# A nanobody against a Thermotoga sigma-70 region 2 protein

The target is an RNA polymerase sigma-70 region 2 domain-containing protein from an unclassified Thermotoga, possibly one domain of it: MKSRTERNELFMKYIPLMRSTASRFWKKYKKKIMSYEDLYQTICYLFLYAYELWDPERGKFGPHLKNVLEYKLKAMMKGEKAPRSKEYPFSFLKPKYTLKEEVG

The starting binder is a nanobody (VHH) of 118 residues: QVQLVESGGGLVQAGGSLRLSCAASGSISSANIMGWYRQAPGKQRDFLAVIIGARLKLYADSVKGRFTISRDNAKNTAYLQMNSLKVEDTAVYYCAAIPIRGDSYDYWGQGTQVTVSS

Modelled complex:
Amino acid sequence: MKSRTERNELFMKYIPLMRSTASRFWKKYKKKIMSYEDLYQTICYLFLYAYELWDPERGKFGPHLKNVLEYKLKAMMKGEKAPRSKEYPFSFLKPKYTLKEEVG
Amino acid sequence: QVQLVESGGGLVQAGGSLRLSCAASGSISSANIMGWYRQAPGKQRDFLAVIIGARLKLYADSVKGRFTISRDNAKNTAYLQMNSLKVEDTAVYYCAAIPIRGDSYDYWGQGTQVTVSS
Repeated sequence: MKSRTERNELFMKYIPLMRSTASRFWKKYKKKIMSYEDLYQTICYLFLYAYELWDPERGKFGPHLKNVLEYKLKAMMKGEKAPRSKEYPFSFLKPKYTLKEEVG
Repeated sequence: QVQLVESGGGLVQAGGSLRLSCAASGSISSANIMGWYRQAPGKQRDFLAVIIGARLKLYADSVKGRFTISRDNAKNTAYLQMNSLKVEDTAVYYCAAIPIRGDSYDYWGQGTQVTVSS
């Protein structure tokens, strides 16, 4: 059964993966991205989203997290919004690259 | 090198409040993850809270609703507001800074004692 303690331990364990993912997307898509910090924060929210979706009986968390990060970040580069959270409901893209934003 | 200096610890009666501060100095530019941990004698160091950037905050269940993490990025300072303190909160409280770029080590403060009396 999943728990908050387990989630927090996994978050700390996977900081290197989140950091390397941020670096890779920054290097490739920097021109569209507001800031490295916004990208990294988005990745941290995607961690929470990935943990919510994760079914331990279907596989290990590491590969699951990696797939969610890759898929969702690529979708967001195409204008899809981040999964909503009351704490982080925004896009890491510069306004002119986001769909249905007032600046675009 | 980054140095973290905690302050604000002390003795407080149960039900009381304390505010811990963690000032970061040195070359840490926007350490975007700041966190608080605590360790009671003979226990493992326990996660309490982290703040990522300005807005994303994660809390341990044991302190959610009672403790609030915040930061002032202009001062490179993180805060832990602790309300409704219990005797079980007695511990040494540690600040941590976790870089979001590169392969740098986590930085830890020296710790500050919090003692909650009944």

Residues are numbered sequentially along each chain, without an antibody numbering scheme. All structures and binding outcomes here come from computational prediction, not from measurement.

The site is mostly helical. It offers nonpolar and aromatic side chains such as F11, M12, I15, Y36, Y40, C44, Y45 and L48, polar ones such as R4, N8, R19, E37 and Q41, and the loop residues Y88 and F90. The binder's CDR2 lies over target F11, C44 and L48, its CDR3 runs past R19 and Y36, CDR1 reaches Y40, and the framework meets R4 and N8. Each round mutates the reference, the best design so far, and is compared with it.

## CDR2 and CDR3 against the helices

Round 1 combines L58P and D103P and comes out far behind in the prediction. In the reference, binder L58 rests against target F11 and L48, while D103 only grazes target R19. The variant has no reliable docking arrangement. Proline removes a backbone NH and restricts the chain, so either mutation could distort its loop.

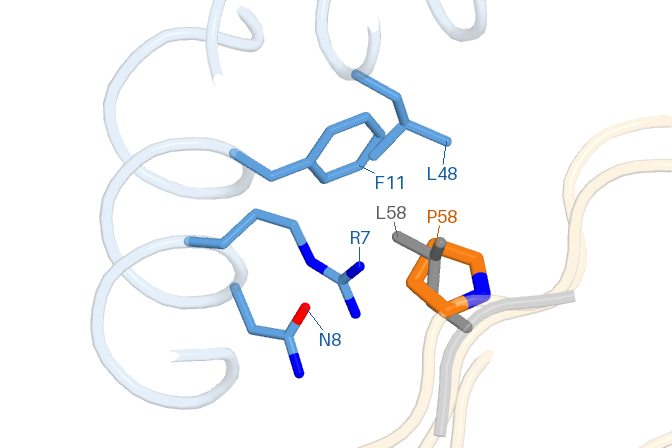
L58P near target N8, F11 and L48, with the old side chain gray, the new one orange and target residues blue. Dashes in these pictures mark polar contacts in a single prediction; the discussion ignores those that don't recur across predictions.

Round 2, with L56F and L58V, also finishes far behind. Binder L56 normally covers target C44 and Y45, next to the patch held by L58. Both replacements are hydrophobic, yet the model cannot place the binder with confidence. Shape may matter as much as greasiness, although the two effects cannot be separated.

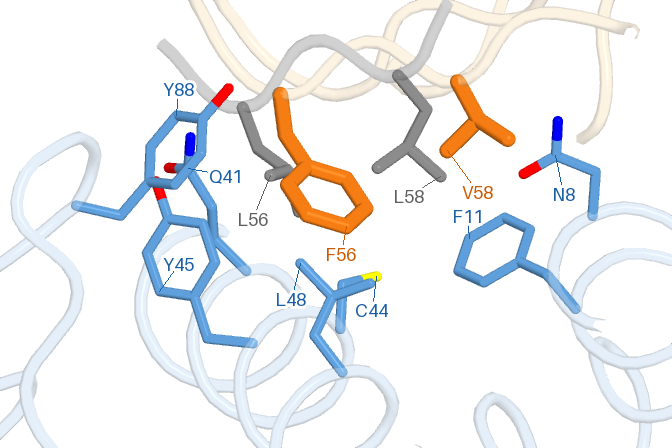
L56F and L58V among target F11, C44, Y45 and L48.

In round 3, P99E and I100F put the design far behind. Binder P99 makes a backbone hydrogen bond to target R19. I100 makes one to target Y36 and fits its side chain against Y36, E37 and Y40. No dependable pose remains, perhaps because the loop loses proline's rigidity while taking on a bulky ring.

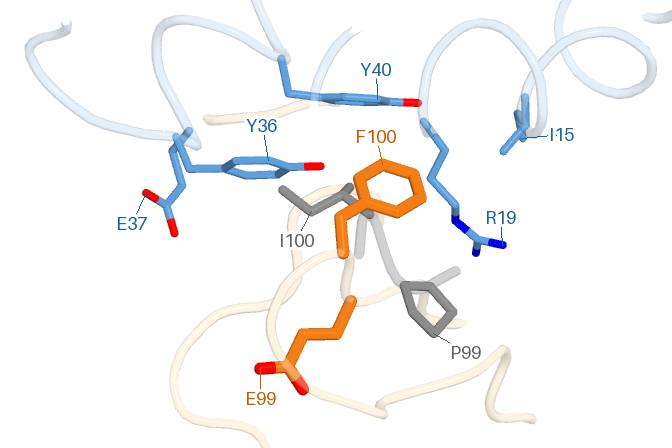
P99E and I100F near target R19, Y36, E37 and Y40.

K57G, in round 4, comes out far behind. Binder K57 has no lasting contact with the target, so contacts do not explain why the variant's placement becomes uncertain. Glycine may loosen the backbone that positions the neighboring L56 and L58.

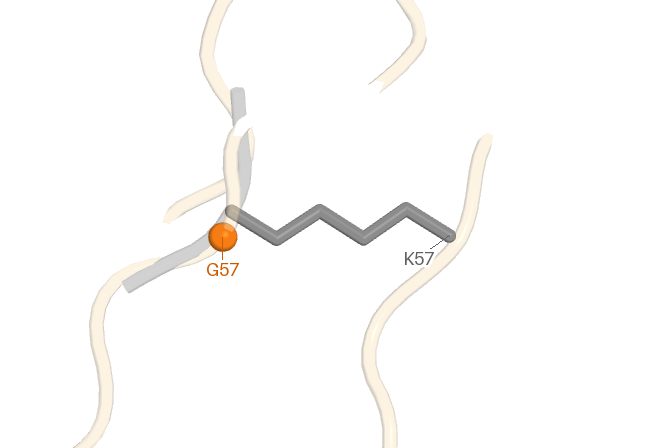
K57G, with no target residue close enough to be drawn.

Round 5 tries I52L, and the prediction puts it far behind. Binder I52 sits against target F11 and Y40, with a backbone hydrogen bond to Q41. Leucine has the same atoms but branches one carbon farther out, and the variant finds no convincing pose. This position appears sensitive to exact shape.

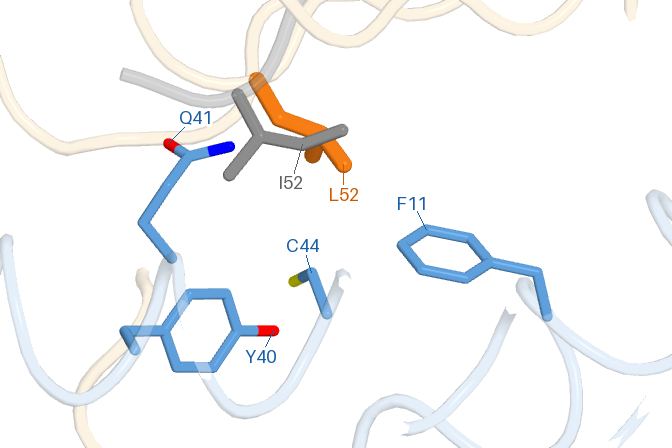
I52L beside target F11, Y40, Q41 and C44.

L58F falls far behind in round 6. The leucine's fit against target F11 and L48 gives way to a complex that cannot be modelled reliably. An aromatic partner for F11 is chemically plausible, but the ring may be too large or flat for this space.

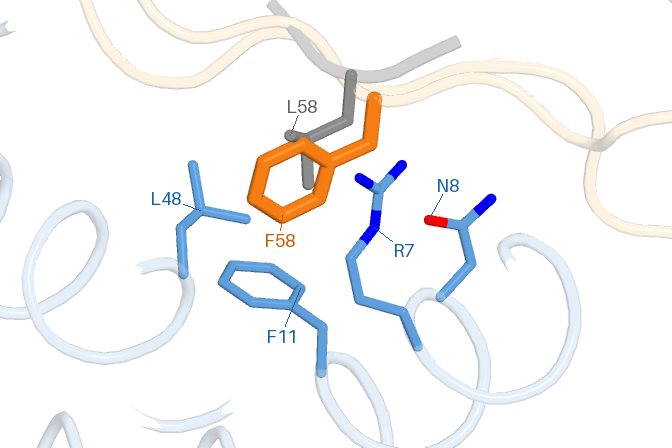
L58F near target R7, N8, F11 and L48.

Round 7 reverses a charge with R55E and comes out about level. Binder R55 leans on target F90, whereas glutamate makes no persistent contact. That loop contact seems dispensable. The starting design is still the reference.

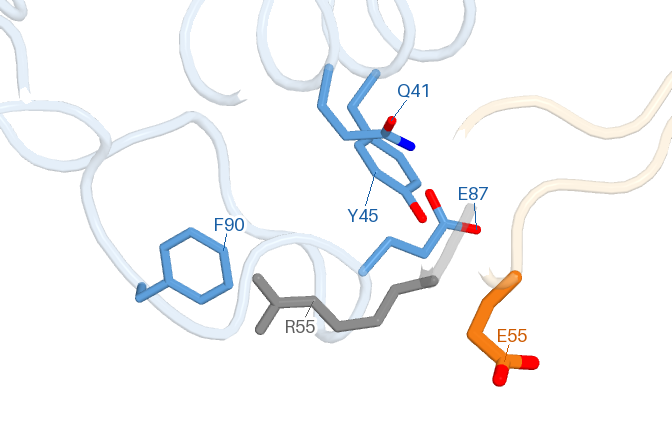
R55E near target Q41, Y45, E87 and F90.

## Around target E37, Y40 and Q41

In round 8, A31G in CDR1 comes out ahead in the prediction. The alanine has no regular target contact, and the glycine just brushes target E37. Elsewhere, binder V50 gains packing against target M12. Glycine may let the binder settle differently, which would make the benefit indirect. A31G is carried forward.

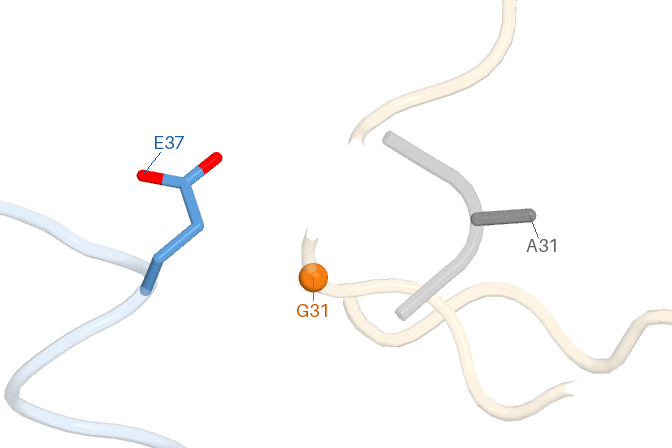
A31G near target E37, with the old binder laid onto the new pose.

Round 9 makes I100F alone and lands far behind. The phenylalanine lies against target M18, R19, Y40 and C44, giving up the isoleucine's packing on Y36 and E37 and its backbone bond to Y36. Binder I33 gains target F11, but F47 and V50 both lose M12. The ring seems to find room only by shifting the interface, so its new contacts come at a high price.

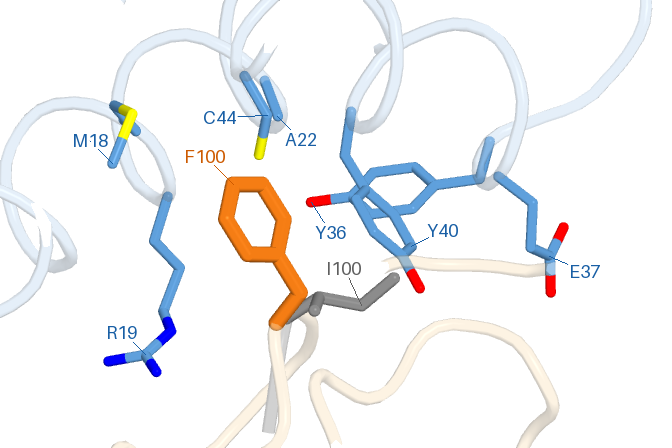
I100F among target M18, R19, Y36, Y40 and C44.

With I33L and G53S, round 10 moves ahead. Binder position 33 keeps target Y40 and exchanges I15 for F11. At position 53, where glycine scarcely reaches target Q41, serine packs against it and forms a hydrogen bond, a natural pairing of a small hydroxyl with an amide. Binder L58 also picks up target L48, while L56 loses C44 and L48. Neither mutation can be credited alone, and both join A31G in the reference.

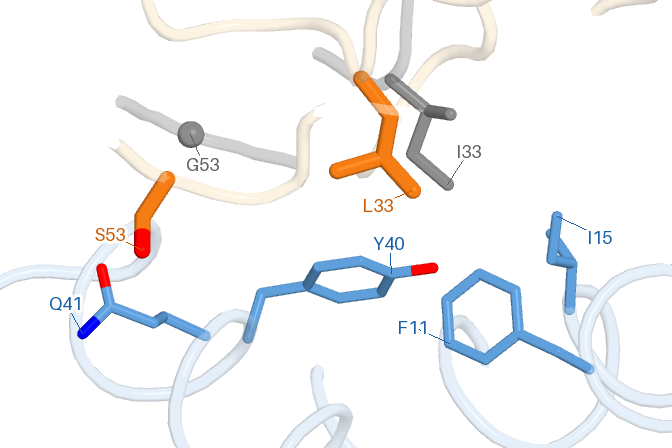
I33L and G53S beside target F11, I15, Y40 and Q41.

## The CDR2 face

L58V on its own, in round 11, comes out far behind. Valine touches target N8 in place of F11 and L48. The losses spread, as binder L33 leaves target F11, F47 leaves N8 and R55 leaves F90. A side chain one carbon shorter apparently cannot span the hydrophobic patch, and the surrounding interface loosens.

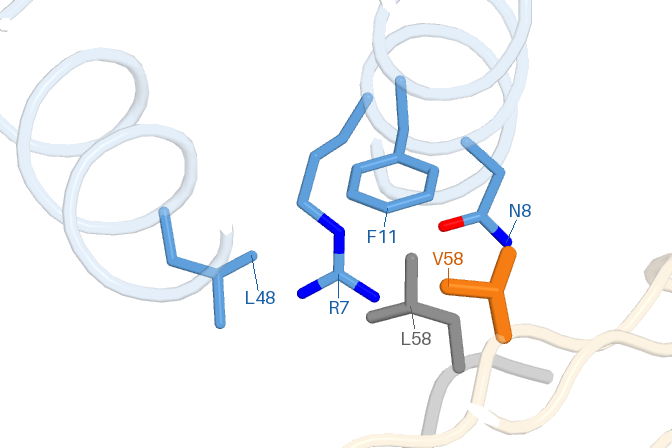
L58V near target N8, F11 and L48.

Round 12 introduces S53Y and trails far behind. Tyrosine lies against target E37, and the serine's hydrogen bond and packing with Q41 disappear. Binder R55 now meets target Q41, L56 regains C44, and R101 forms a salt bridge with E37, but these gains do not compensate. Since glycine and serine are both accommodated, the position probably needs to stay small.

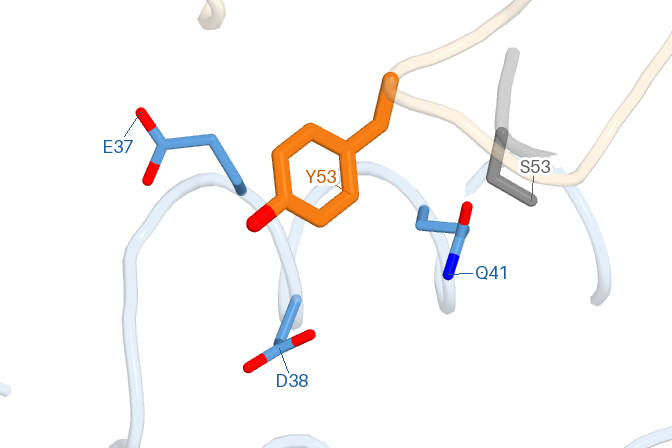
S53Y near target E37, D38 and Q41.

## CDR3 beside target R19 and Y36

The prediction places R101F behind in round 13. Both the binder's arginine and the phenylalanine pack against target Y36, so the contacts leave the result unexplained. Arginine's charge may suit an aromatic partner with the acidic E37 nearby.

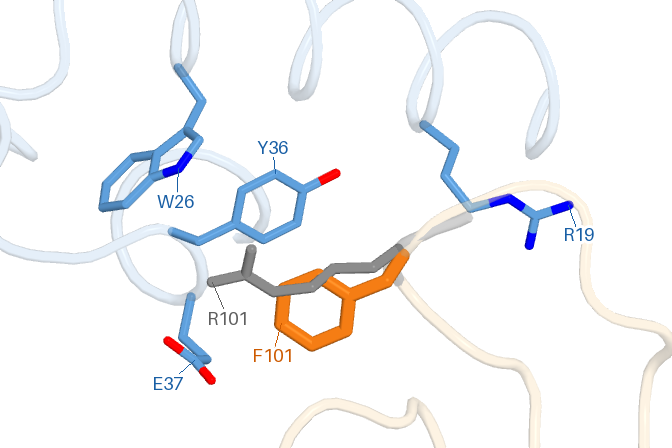
R101F near target R19, W26, Y36 and E37.

Round 14 pairs P99L with S104G and comes out behind. Binder position 99 keeps its backbone hydrogen bond to target R19, and position 104 remains at the fringe of that residue. With the contacts unchanged, one possible cause is a more flexible CDR3, since losing a proline and adding a glycine both free the backbone.

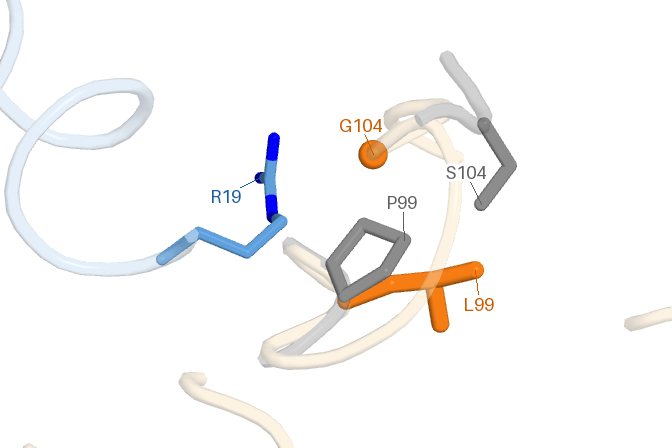
P99L and S104G beside target R19.

## The F11 patch and the E37 edge

In round 15, L58R ends up far behind. A charged group replaces the leucine that covers target F11 and L48, and no trustworthy pose emerges. Burying that charge would be costly, and arginine, like the other replacements here, lacks leucine's shape.

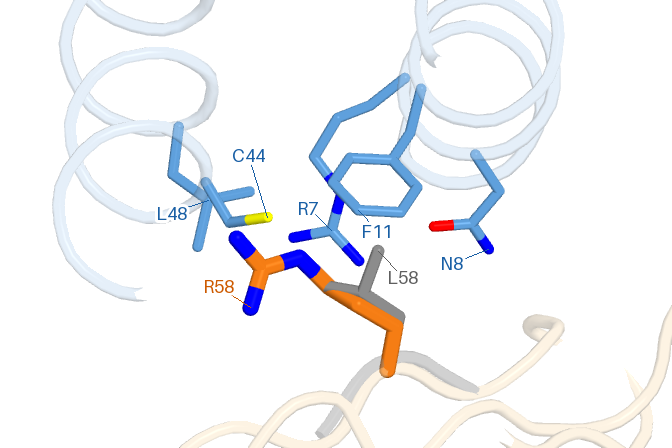
L58R near target R7, F11, C44 and L48, with the variant laid onto the earlier design's pose.

S30R comes out roughly even in round 16 and is not kept. Binder S30 packs against target E37 and hydrogen bonds to it, while arginine holds no stable contact. Opposite charges do not guarantee a salt bridge, and the serine's bond appears to contribute little.

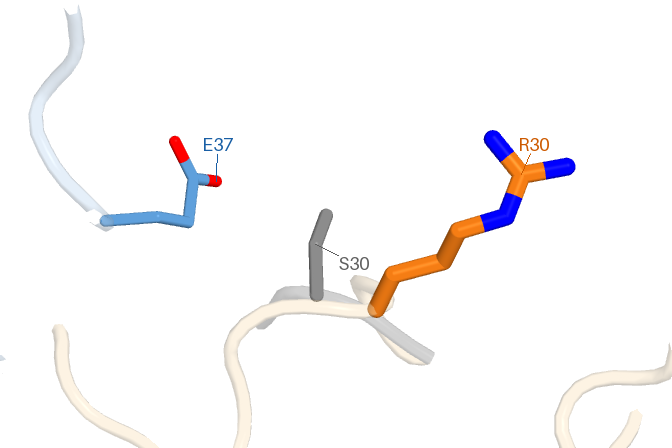
S30R near target E37.

Round 17 brings L33H together with I52V and drops far behind. Histidine retains target F11 and Y40 and adds a hydrogen bond to Y40. Binder I52, which in this reference touches target F11 and C44, keeps only F11 as valine. Packing is also lost between binder S53 and target Q41, R55 and F90, and L58 and L48. A polar ring in a nonpolar cluster, a smaller side chain beside it, or both could be responsible.

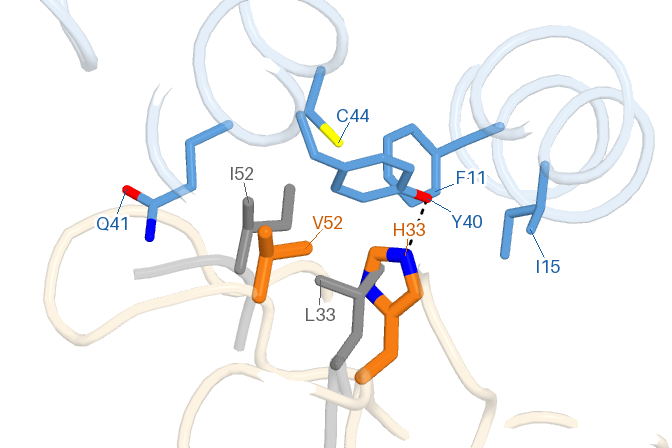
L33H and I52V among target F11, Y40, Q41 and C44.

R55D and L58V leave round 18 far behind. The aspartate loses target F90 and only skims Y45, while the valine touches N8 and F11 but misses L48. Binder L56 gains target C44 and L48, and D61 packs on T5, yet L33 loses F11, F47 loses N8 and V50 loses M12. Because L58V alone is very costly and R55E is about neutral, the valine is the likelier cause.

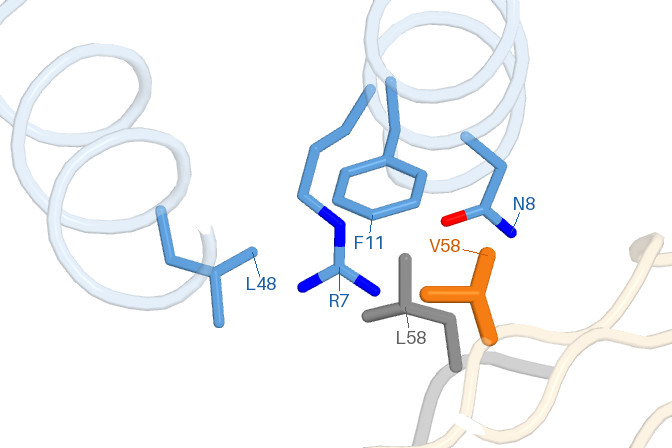
L58V, from the pair with R55D, near target N8, F11 and L48.

Round 19 combines S30H and I100D, which come out behind in the prediction. Histidine gives up the serine's contacts with target E37. Aspartate keeps the backbone bond to target Y36 and the packing on Y36 and Y40, but brings a negative charge close to E37. Binder R101 gains a salt bridge to E37, and R55 loses F90. Since S30R shows that the serine's contacts can be spared, repulsion at position 100 is the more plausible explanation, though it is not isolated.

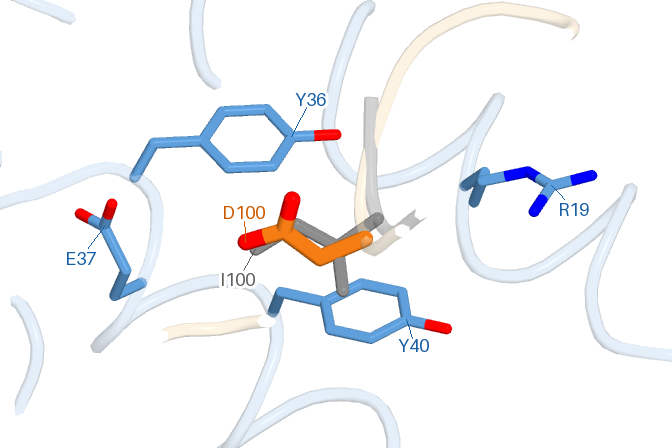
I100D near target R19, Y36, E37 and Y40.

## What the site asks of a binder

The best design is the reference from round 10, carrying A31G, I33L and G53S. It comes out far ahead of the starting nanobody in the prediction, with a confidently modelled interface: QVQLVESGGGLVQAGGSLRLSCAASGSISSGNLMGWYRQAPGKQRDFLAVIISARLKLYADSVKGRFTISRDNAKNTAYLQMNSLKVEDTAVYYCAAIPIRGDSYDYWGQGTQVTVSS

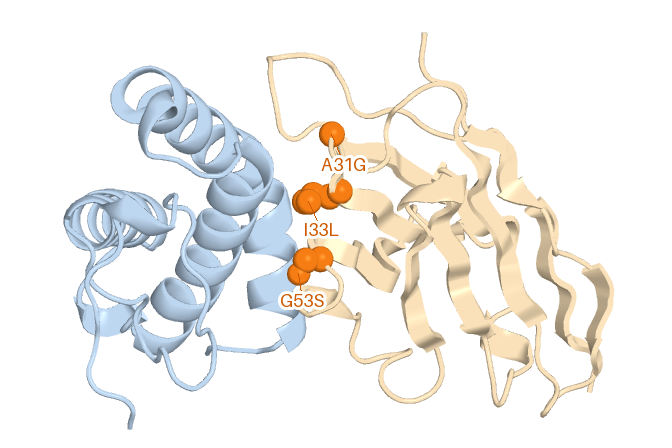
The whole final complex, with the target pale blue, the binder pale orange and the side chains that differ from the start as orange spheres.

The predictions favor closely fitted aliphatic side chains around target F11. Binder position 58 prefers leucine, spanning F11 and L48, and every replacement tried fares much worse. Position 52 prefers isoleucine, against F11 and C44. L33 links F11 to Y40, while L56 covers target Y45 and Y88, and F47 and V50 cover M12.

In CDR3 they favor isoleucine at 100, against target Y36, E37 and Y40, arginine at 101, and a loop that retains P99 and presents its backbone to target R19 and Y36. Small residues suit the other loops, with glycine at 31 and a serine at 53 that can bond to target Q41. Binder positions 30 and 55 appear more tolerant. The framework salt bridge from D61 to target R4 is present in both the starting and final designs, but its importance is untested.

The predictions argue against bulky rings at binder positions 53, 58 and 100, charge at 58, glycine at 57, and probably an acid at 100 beside target E37. An added hydrogen bond or salt bridge does not rescue the variants that disturb these fitted positions.